# Fitting a minibinder to Giardia RPABC3, side chain by side chain

A binder for this site must cover exposed hydrophobic side chains while satisfying the charges and backbone groups among them, because burying a polar group without a partner costs energy. The surface, made of strands flanked by loops and helices, belongs to RPABC3 of Giardia intestinalis, a subunit shared by RNA polymerases I, II and III.

Target sequence: MSLYSSRFSIASFDPECVKYYDNIGRVLLESTDDPDVFLTLDYNLELYPKLNKNARSLEVQILSSISYQDFNVSADSPNYDPKLSEILHDAYPDLDYAMHGTVFEFRAVGDKVDMFISFGGLIAKLQAPAFRLERFKFGMKLYLLCCNTM

Starting minibinder, 73 residues: MKLLSTKYEDGYVINLNTGDILELEAKLELYEEDGKLYLKRKYIKGLLIKDGKTYPVYSTDSEYIGYISDIEN

Structure prediction before any mutation:
């Protein structure tokens, strides 16, 4: 079940992550579909090689479950099912990157909310008007999926 | 700095070529100072430290303190 989805333009790459870690990148994203939506995203450099200086835009999907035909896996499932990677190729044929994590913080910032997700230490910050984030909750487990566009 | 919260979070990245996962763990500390939020990653399991080596054990030193956002007061 999709909780949020948007196309994003790449505003910049944060150089600080590469100073401390060889395999972490951070990208600053601006939604092209939704005004006032911004995403700061950590990612694994080795598992997302297409996300680099040549990339222009991404589609990002945040899901509470992944379904294809009769297969359905909740992000609350305690164990990774290896079949999920096969289903992801069928359900999202252009998929470039996928990770699993947990919502750990919300902060009001003016008339918007910053929502923070940790993927075992890879951090995403989704800033959006509150109505766009109403289906998210503290401690909610989720998948974050990316594919390069353009 | 005022400590607001401490979290121990697991996660994983899916290797879409192999179907395996890269398992990750972190201790995260969220701080406030002068209306600003800071996230300190106390340790990260499953990530390379800058010397090019993979460390399956926890690092006790934070390698990155990120500035995340301002706090409204």

None of these binders has been made or tested, so every structure and binding effect is a prediction. Each mutant is built on and compared with the parent, the best design so far. Substitutions are always in the binder.

## 1. Positions 14 and 48

We begin with I to V at position 14 and L to D at position 48. I14 touches target Y80 and A98 and pairs with the A98 backbone, while L48 rests against target D22.

Following these substitutions, the binder is predicted to bind about as strongly as before. V14 keeps only the backbone hydrogen bond, D48 grazes target D22, and the binder shifts, perhaps offsetting the lost packing. The parent stays.

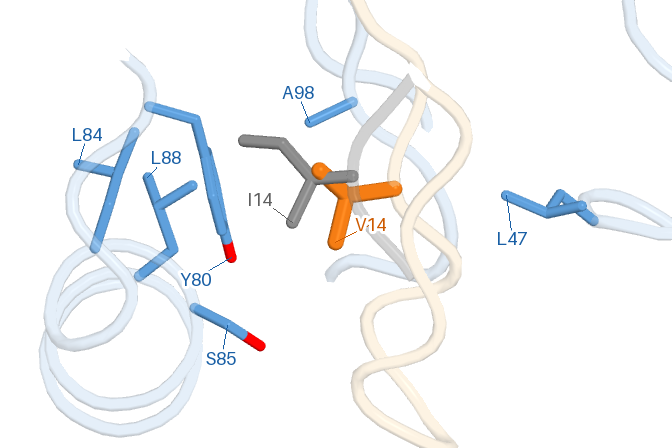
I to V at position 14 near target Y80 and A98, with the old side chain gray, the new one orange and target residues blue. Dashes in these pictures mark polar contacts in a single prediction; only those that persist from model to model count as bonds in the text.

## 2. Positions 41 and 68

This mutant carries R to F at position 41 and I to F at position 68. R41 forms a salt bridge with target D42 and a hydrogen bond to the G121 backbone, but lies near the target's positive R26. I68 skims target K125.

Engagement with the target likely remains steady. F41 meets target G121 and I123, and F68 meets target F116 and I123, so hydrophobic contact may repay the lost polar bonds.

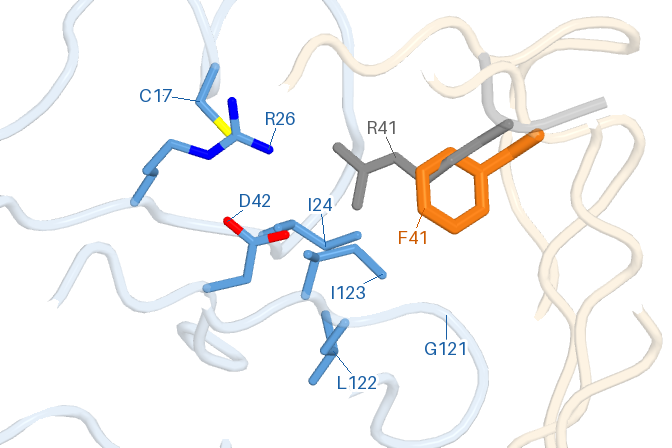
R to F at position 41, with target R26, D42, G121 and I123.

## 3. Positions 25 and 39

E to N at position 25 accompanies L to Y at position 39. E25 brushes target G120, and L39 lies against target F104 and I123.

The prediction puts this mutant on par with the parent. N25 has no lasting contact, and Y39 only just reaches target Y21. The contacts do not explain why the lost packing costs so little.

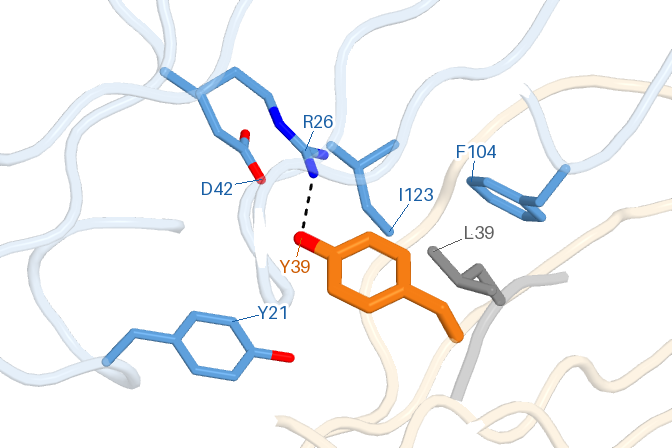
L to Y at position 39, with target Y21, F104 and I123.

## 4. Position 24

The substitution is L to P at position 24, in the binder's second strand, where leucine contacts target G120 and L122.

Here is the result: the mutant is predicted to bind worse, and is dropped. P24 retains target G120 but loses L122. Proline also lacks a backbone NH and fits strands poorly, which probably contributes.

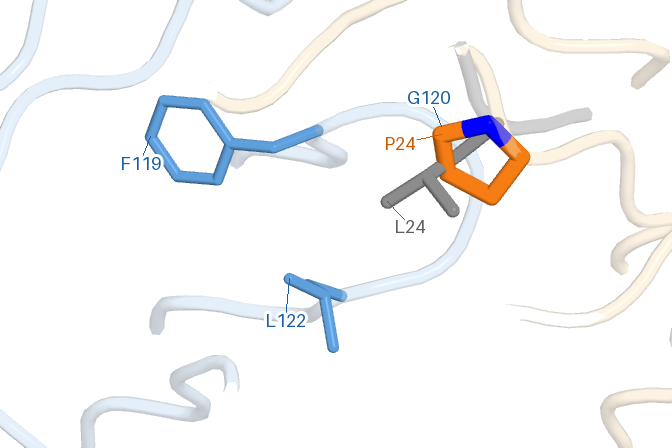
L to P at position 24, with target F119, G120 and L122.

## 5. Position 24

L to F at position 24 replaces the same leucine beside target G120 and L122.

Following this substitution, modelled binding is about as strong as before. The binder shifts, and F24 touches target F119 and G120. Since phenylalanine also loses target L122, proline's penalty more likely reflects its backbone or smaller size.

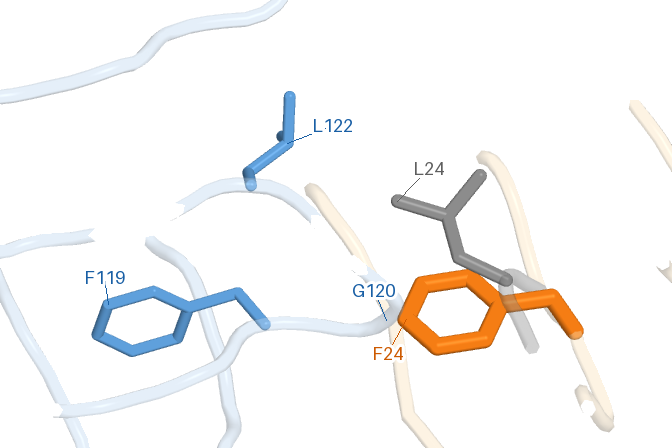
L to F at position 24, with target F119, G120 and L122.

## 6. Positions 25 and 41

Next come E to S at position 25 and R to W at position 41. E25 skims target G120, while R41 bonds to target D42 and G121.

This mutant's engagement likely holds steady. S25 stays marginal, and W41 leans on target I24. Losing the salt bridge may be balanced by that packing and by less repulsion from target R26.

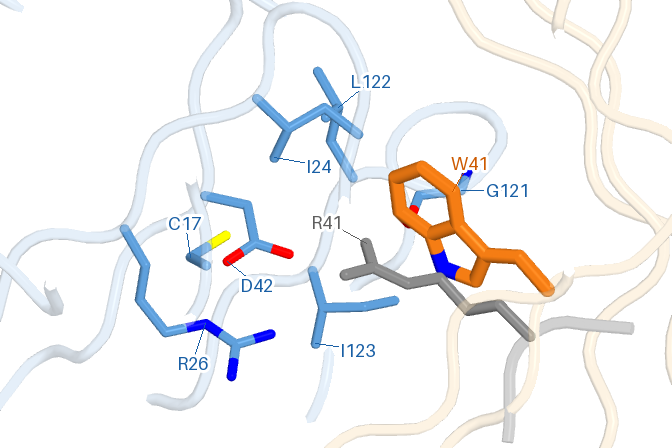
R to W at position 41, with target I24, R26 and D42.

## 7. Positions 28 and 72

L to A at position 28 trims a side chain touching target F104 and I123. E to Q at position 72 neutralizes a loop residue with no regular partner.

Computed binding is level with the parent's. Neither new residue keeps contact with the target, suggesting that the packing of binder L28 is dispensable.

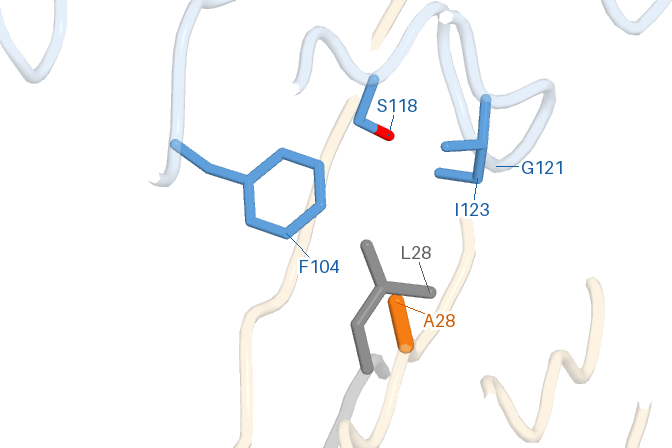
L to A at position 28, with target F104 and I123.

## 8. Position 10

D to T at position 10 alters the first strand, where aspartate lightly contacts target T102, S118 and G120.

The upshot is better predicted binding, and this mutant becomes the parent. T10 makes only glancing contact with target H100, G101, S118 and G120. Contacts gained elsewhere, such as binder N15's hydrogen bond to the target L47 backbone, also appear in neutral mutants. A likelier explanation is that threonine removes an unpaired charge from the interface, and it also suits a strand.

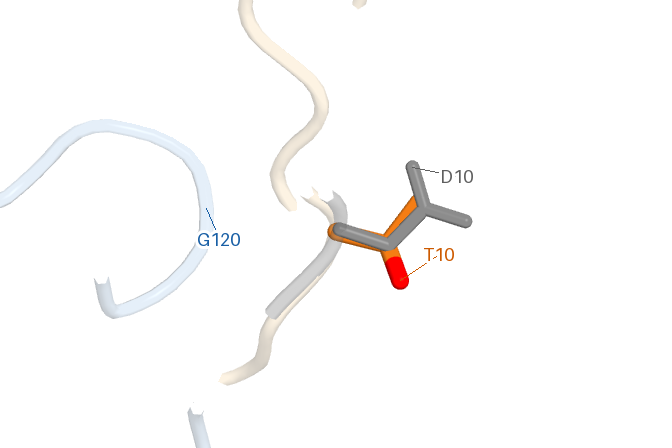
D to T at position 10, with target G120.

## 9. Positions 24 and 28

This mutant combines L to P at position 24 with L to F at position 28. L24 contacts target G120 and L122, and L28 contacts target F104 and I123.

Following both substitutions, the binder is expected to bind more weakly. P24 again loses target L122, while F28 meets target S118 and I123. Proline, unfavorable alone in mutant 4, is the probable cause.

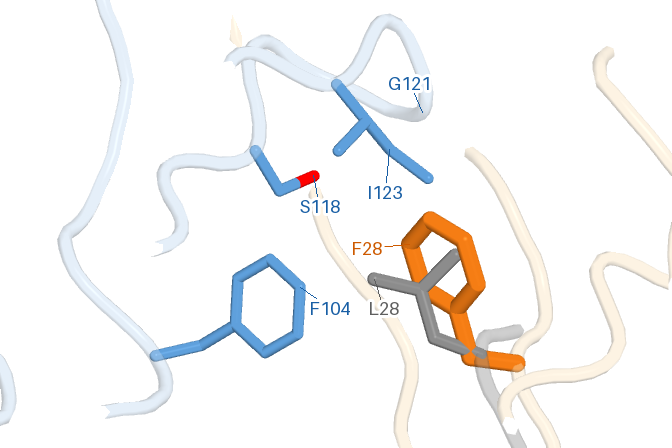
L to F at position 28, with target F104, S118 and I123.

## 10. Position 64

Y to H at position 64 changes a loop residue that rests on target Y21 in this parent.

Engagement likely stays the same. H64 settles against target Y20, and binder S62 takes up target Y21, so the loop seems able to redistribute its contacts.

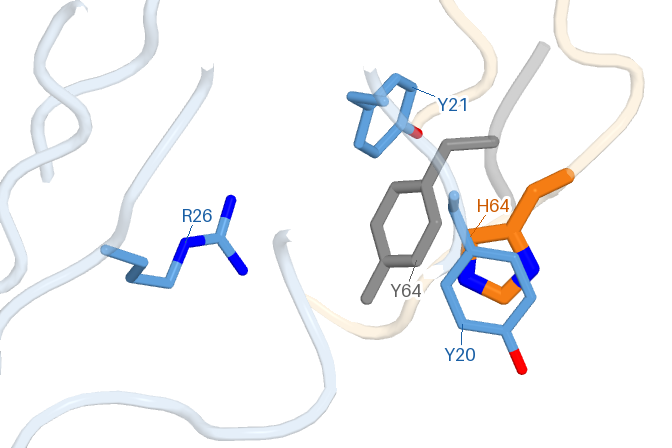
Y to H at position 64, with target Y20, Y21 and R26.

## 11. Position 28

L to I at position 28 moves the branch point of a side chain touching target F104 and I123.

The mutant is likely on par with the parent. I28 merely brushes target S118, G121 and I123. As with alanine, close packing here appears unnecessary.

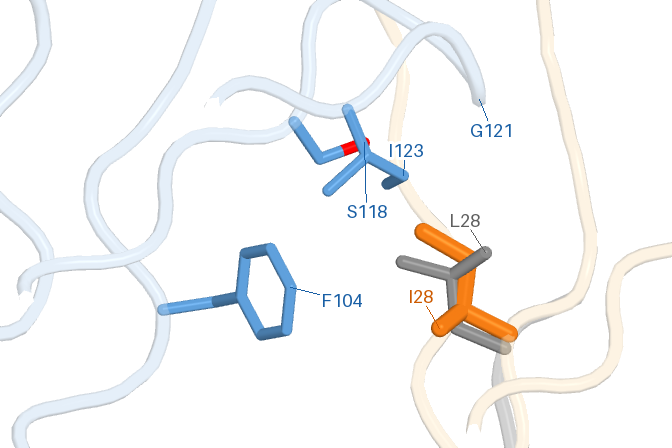
L to I at position 28, with target F104, S118, G121 and I123.

## 12. Positions 10 and 39

T to H at position 10 comes with L to V at position 39. T10 skims target H100, G101, S118 and G120, while L39 contacts target I123.

Here the prediction is for about the same binding, so the parent keeps T10. H10 remains a light contact, and V39 reaches target F104 and I123. Histidine is mostly uncharged, consistent with the idea that position 10 benefits from losing its negative charge.

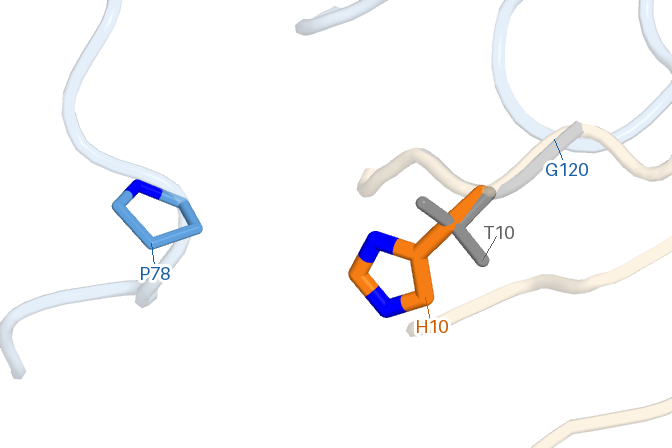
T to H at position 10, with target P78 and G120.

## 13. Positions 15 and 25

The substitutions are N to W at position 15 and E to Y at position 25. N15 touches target L47 and hydrogen bonds to its backbone, and E25 grazes target G120.

Engagement with the target likely fades. W15 still touches target L47 but loses the bond, and binder L16 loses its backbone pairing with target D96. Y25 stays peripheral, which points to position 15 without proving it responsible.

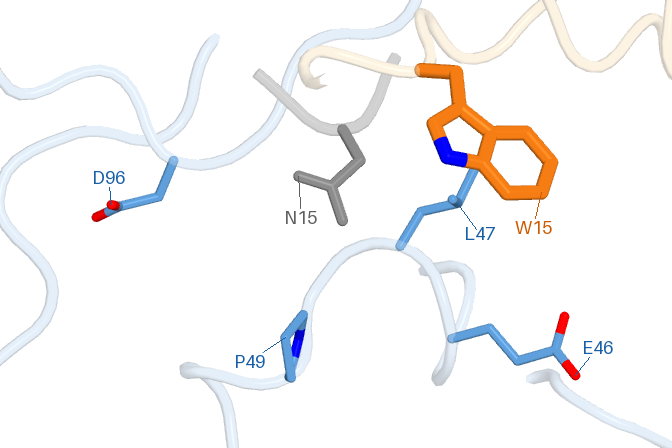
N to W at position 15, with target L47, P49 and D96.

## 14. Positions 22 and 64

L to R at position 22 joins Y to W at position 64. L22 sits against target N44 and L47, and Y64 against target Y21.

This binder is likely looser than the parent. R22 hardly reaches either former partner, and W64 moves onto target R26. Replacing hydrophobic cover for target L47 with a charge is a plausible cost, though neither substitution is tested alone.

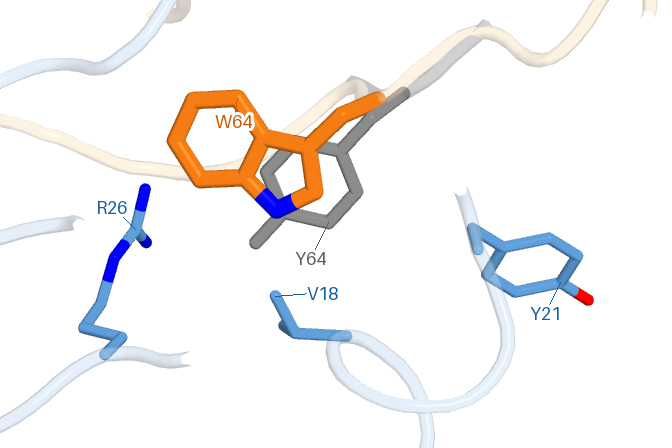
Y to W at position 64, with target Y21 and R26.

## 15. Positions 14 and 15

I to H at position 14 is paired with N to W at position 15. I14 contacts target Y80 and the A98 backbone, while N15 bonds to the target L47 backbone.

The result is far worse predicted binding. H14 keeps its contacts and adds target S85, and W15 spreads over target L47, Y48, P49, D96 and Y97. Yet the bond to target L47 disappears, as do those from binder L16 and N17 to target D96. Extra contact apparently cannot replace these hydrogen bonds, and histidine may deepen the loss.

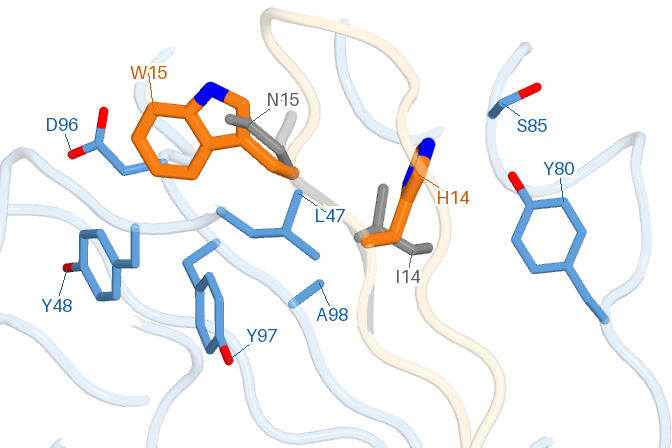
I to H at position 14 and N to W at position 15, with target L47, Y80, D96 and A98.

## 16. Position 69

S to D at position 69 replaces a fifth-strand serine that hydrogen bonds to target D114.

Following this substitution, predicted binding is much as before. D69 forms a salt bridge with target R107 instead, apparently an even trade.

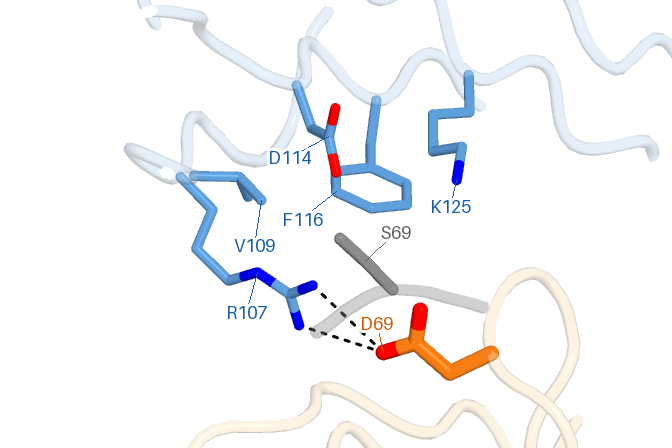
S to D at position 69, with target R107 and D114.

## 17. Positions 43 and 64

This mutant has Y to F at position 43 and Y to D at position 64. Y43, in the third strand, touches target I24 and G121 and hydrogen bonds to the target backbone at G121 and L122. Y64 rests on target Y21.

Engagement likely intensifies, and both substitutions pass into the new parent. F43 gives up the hydrogen bonds but adds target Y21 to its packing. D64 contacts target Y20 and Y21 and hydrogen bonds to the latter. A closer fit around target Y21 may explain the gain, which could come from either substitution.

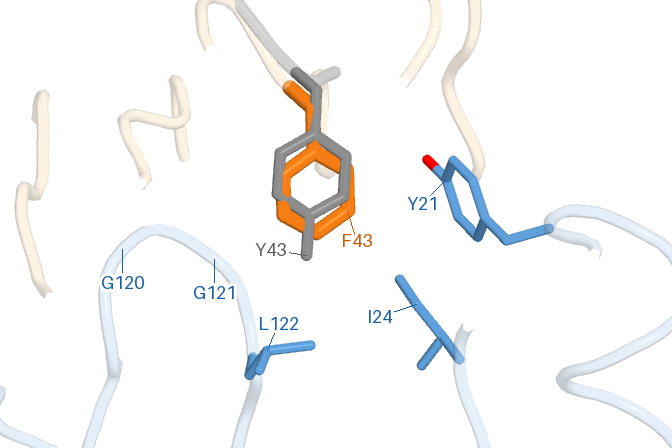
Y to F at position 43, with target Y21, I24, G121 and L122.

## 18. Positions 64 and 66

D to Y at position 64 restores tyrosine, alongside G to E at position 66. D64 engages target Y20 and Y21, whereas G66 has no stable contact.

The mutant is likely tighter than the parent, and replaces it. Y64 touches both target tyrosines without the hydrogen bond, and E66 forms a salt bridge with target R26. That charge pair is the likely source of the gain, although it is not isolated.

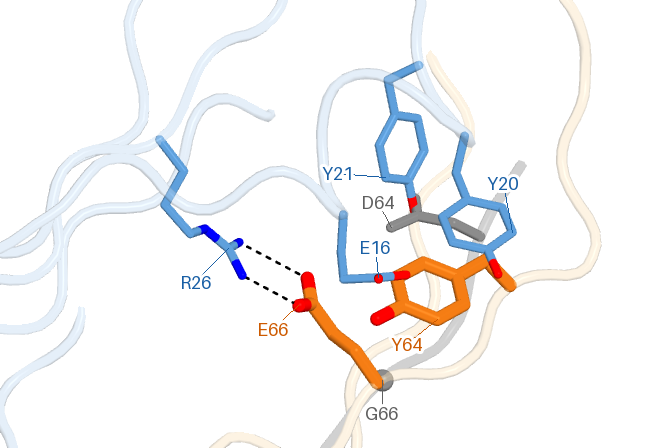
D to Y at position 64 and G to E at position 66, with target Y20, Y21 and R26.

## 19. Positions 9 and 62

E to L at position 9 accompanies S to L at position 62. E9 touches target S118, and S62 touches target Y21.

Here binding is predicted to be about the same, so the parent stays. L9 adds target T102 and F104, but L62 only brushes target K19 and Y20, and binder T60 loses its hydrogen bonds to target D22. These effects may cancel.

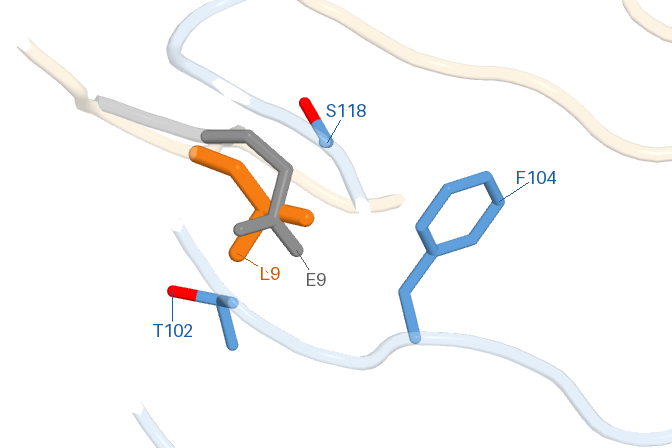
E to L at position 9, with target T102, F104 and S118.

## What the target wants from a binder

The best design is: MKLLSTKYETGYVINLNTGDILELEAKLELYEEDGKLYLKRKFIKGLLIKDGKTYPVYSTDSEYIEYISDIEN

It carries D to T at position 10, Y to F at position 43 and G to E at position 66. It is predicted to bind far better than the start, with a confidently modelled interface.

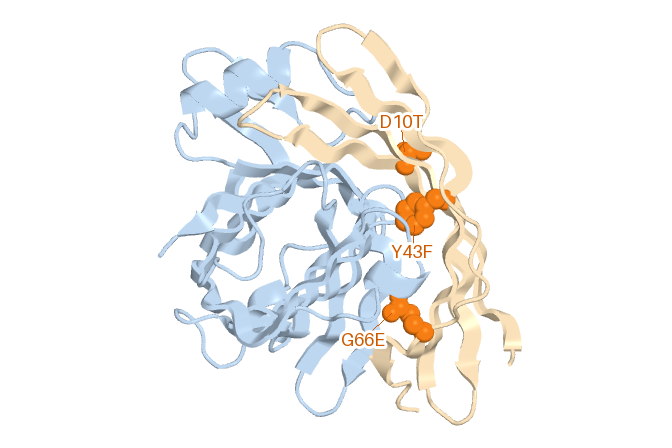
The whole final complex, with the target pale blue, the binder pale orange and side chains that differ from the start as orange spheres.

The predictions favor a binder whose Y12, I14 and L16 pair with the target backbone at H100, A98 and D96, supported by small hydrogen-bonding side chains at binder positions 15 and 17. They favor hydrophobic residues at position 22, over target L47, and at position 24, beside target G120, with an uncharged residue at position 10. The best combination also places aromatic F43 and Y64 around target Y21, and acidic E66 opposite target R26.

Binder positions 28, 39, 41 and 69 accept some variation without predicted gain. The predictions argue against proline at position 24 and aspartate at position 10. On the less certain evidence of paired substitutions, they also disfavor arginine at position 22 with tryptophan at 64, and tryptophan at position 15, especially beside histidine at 14.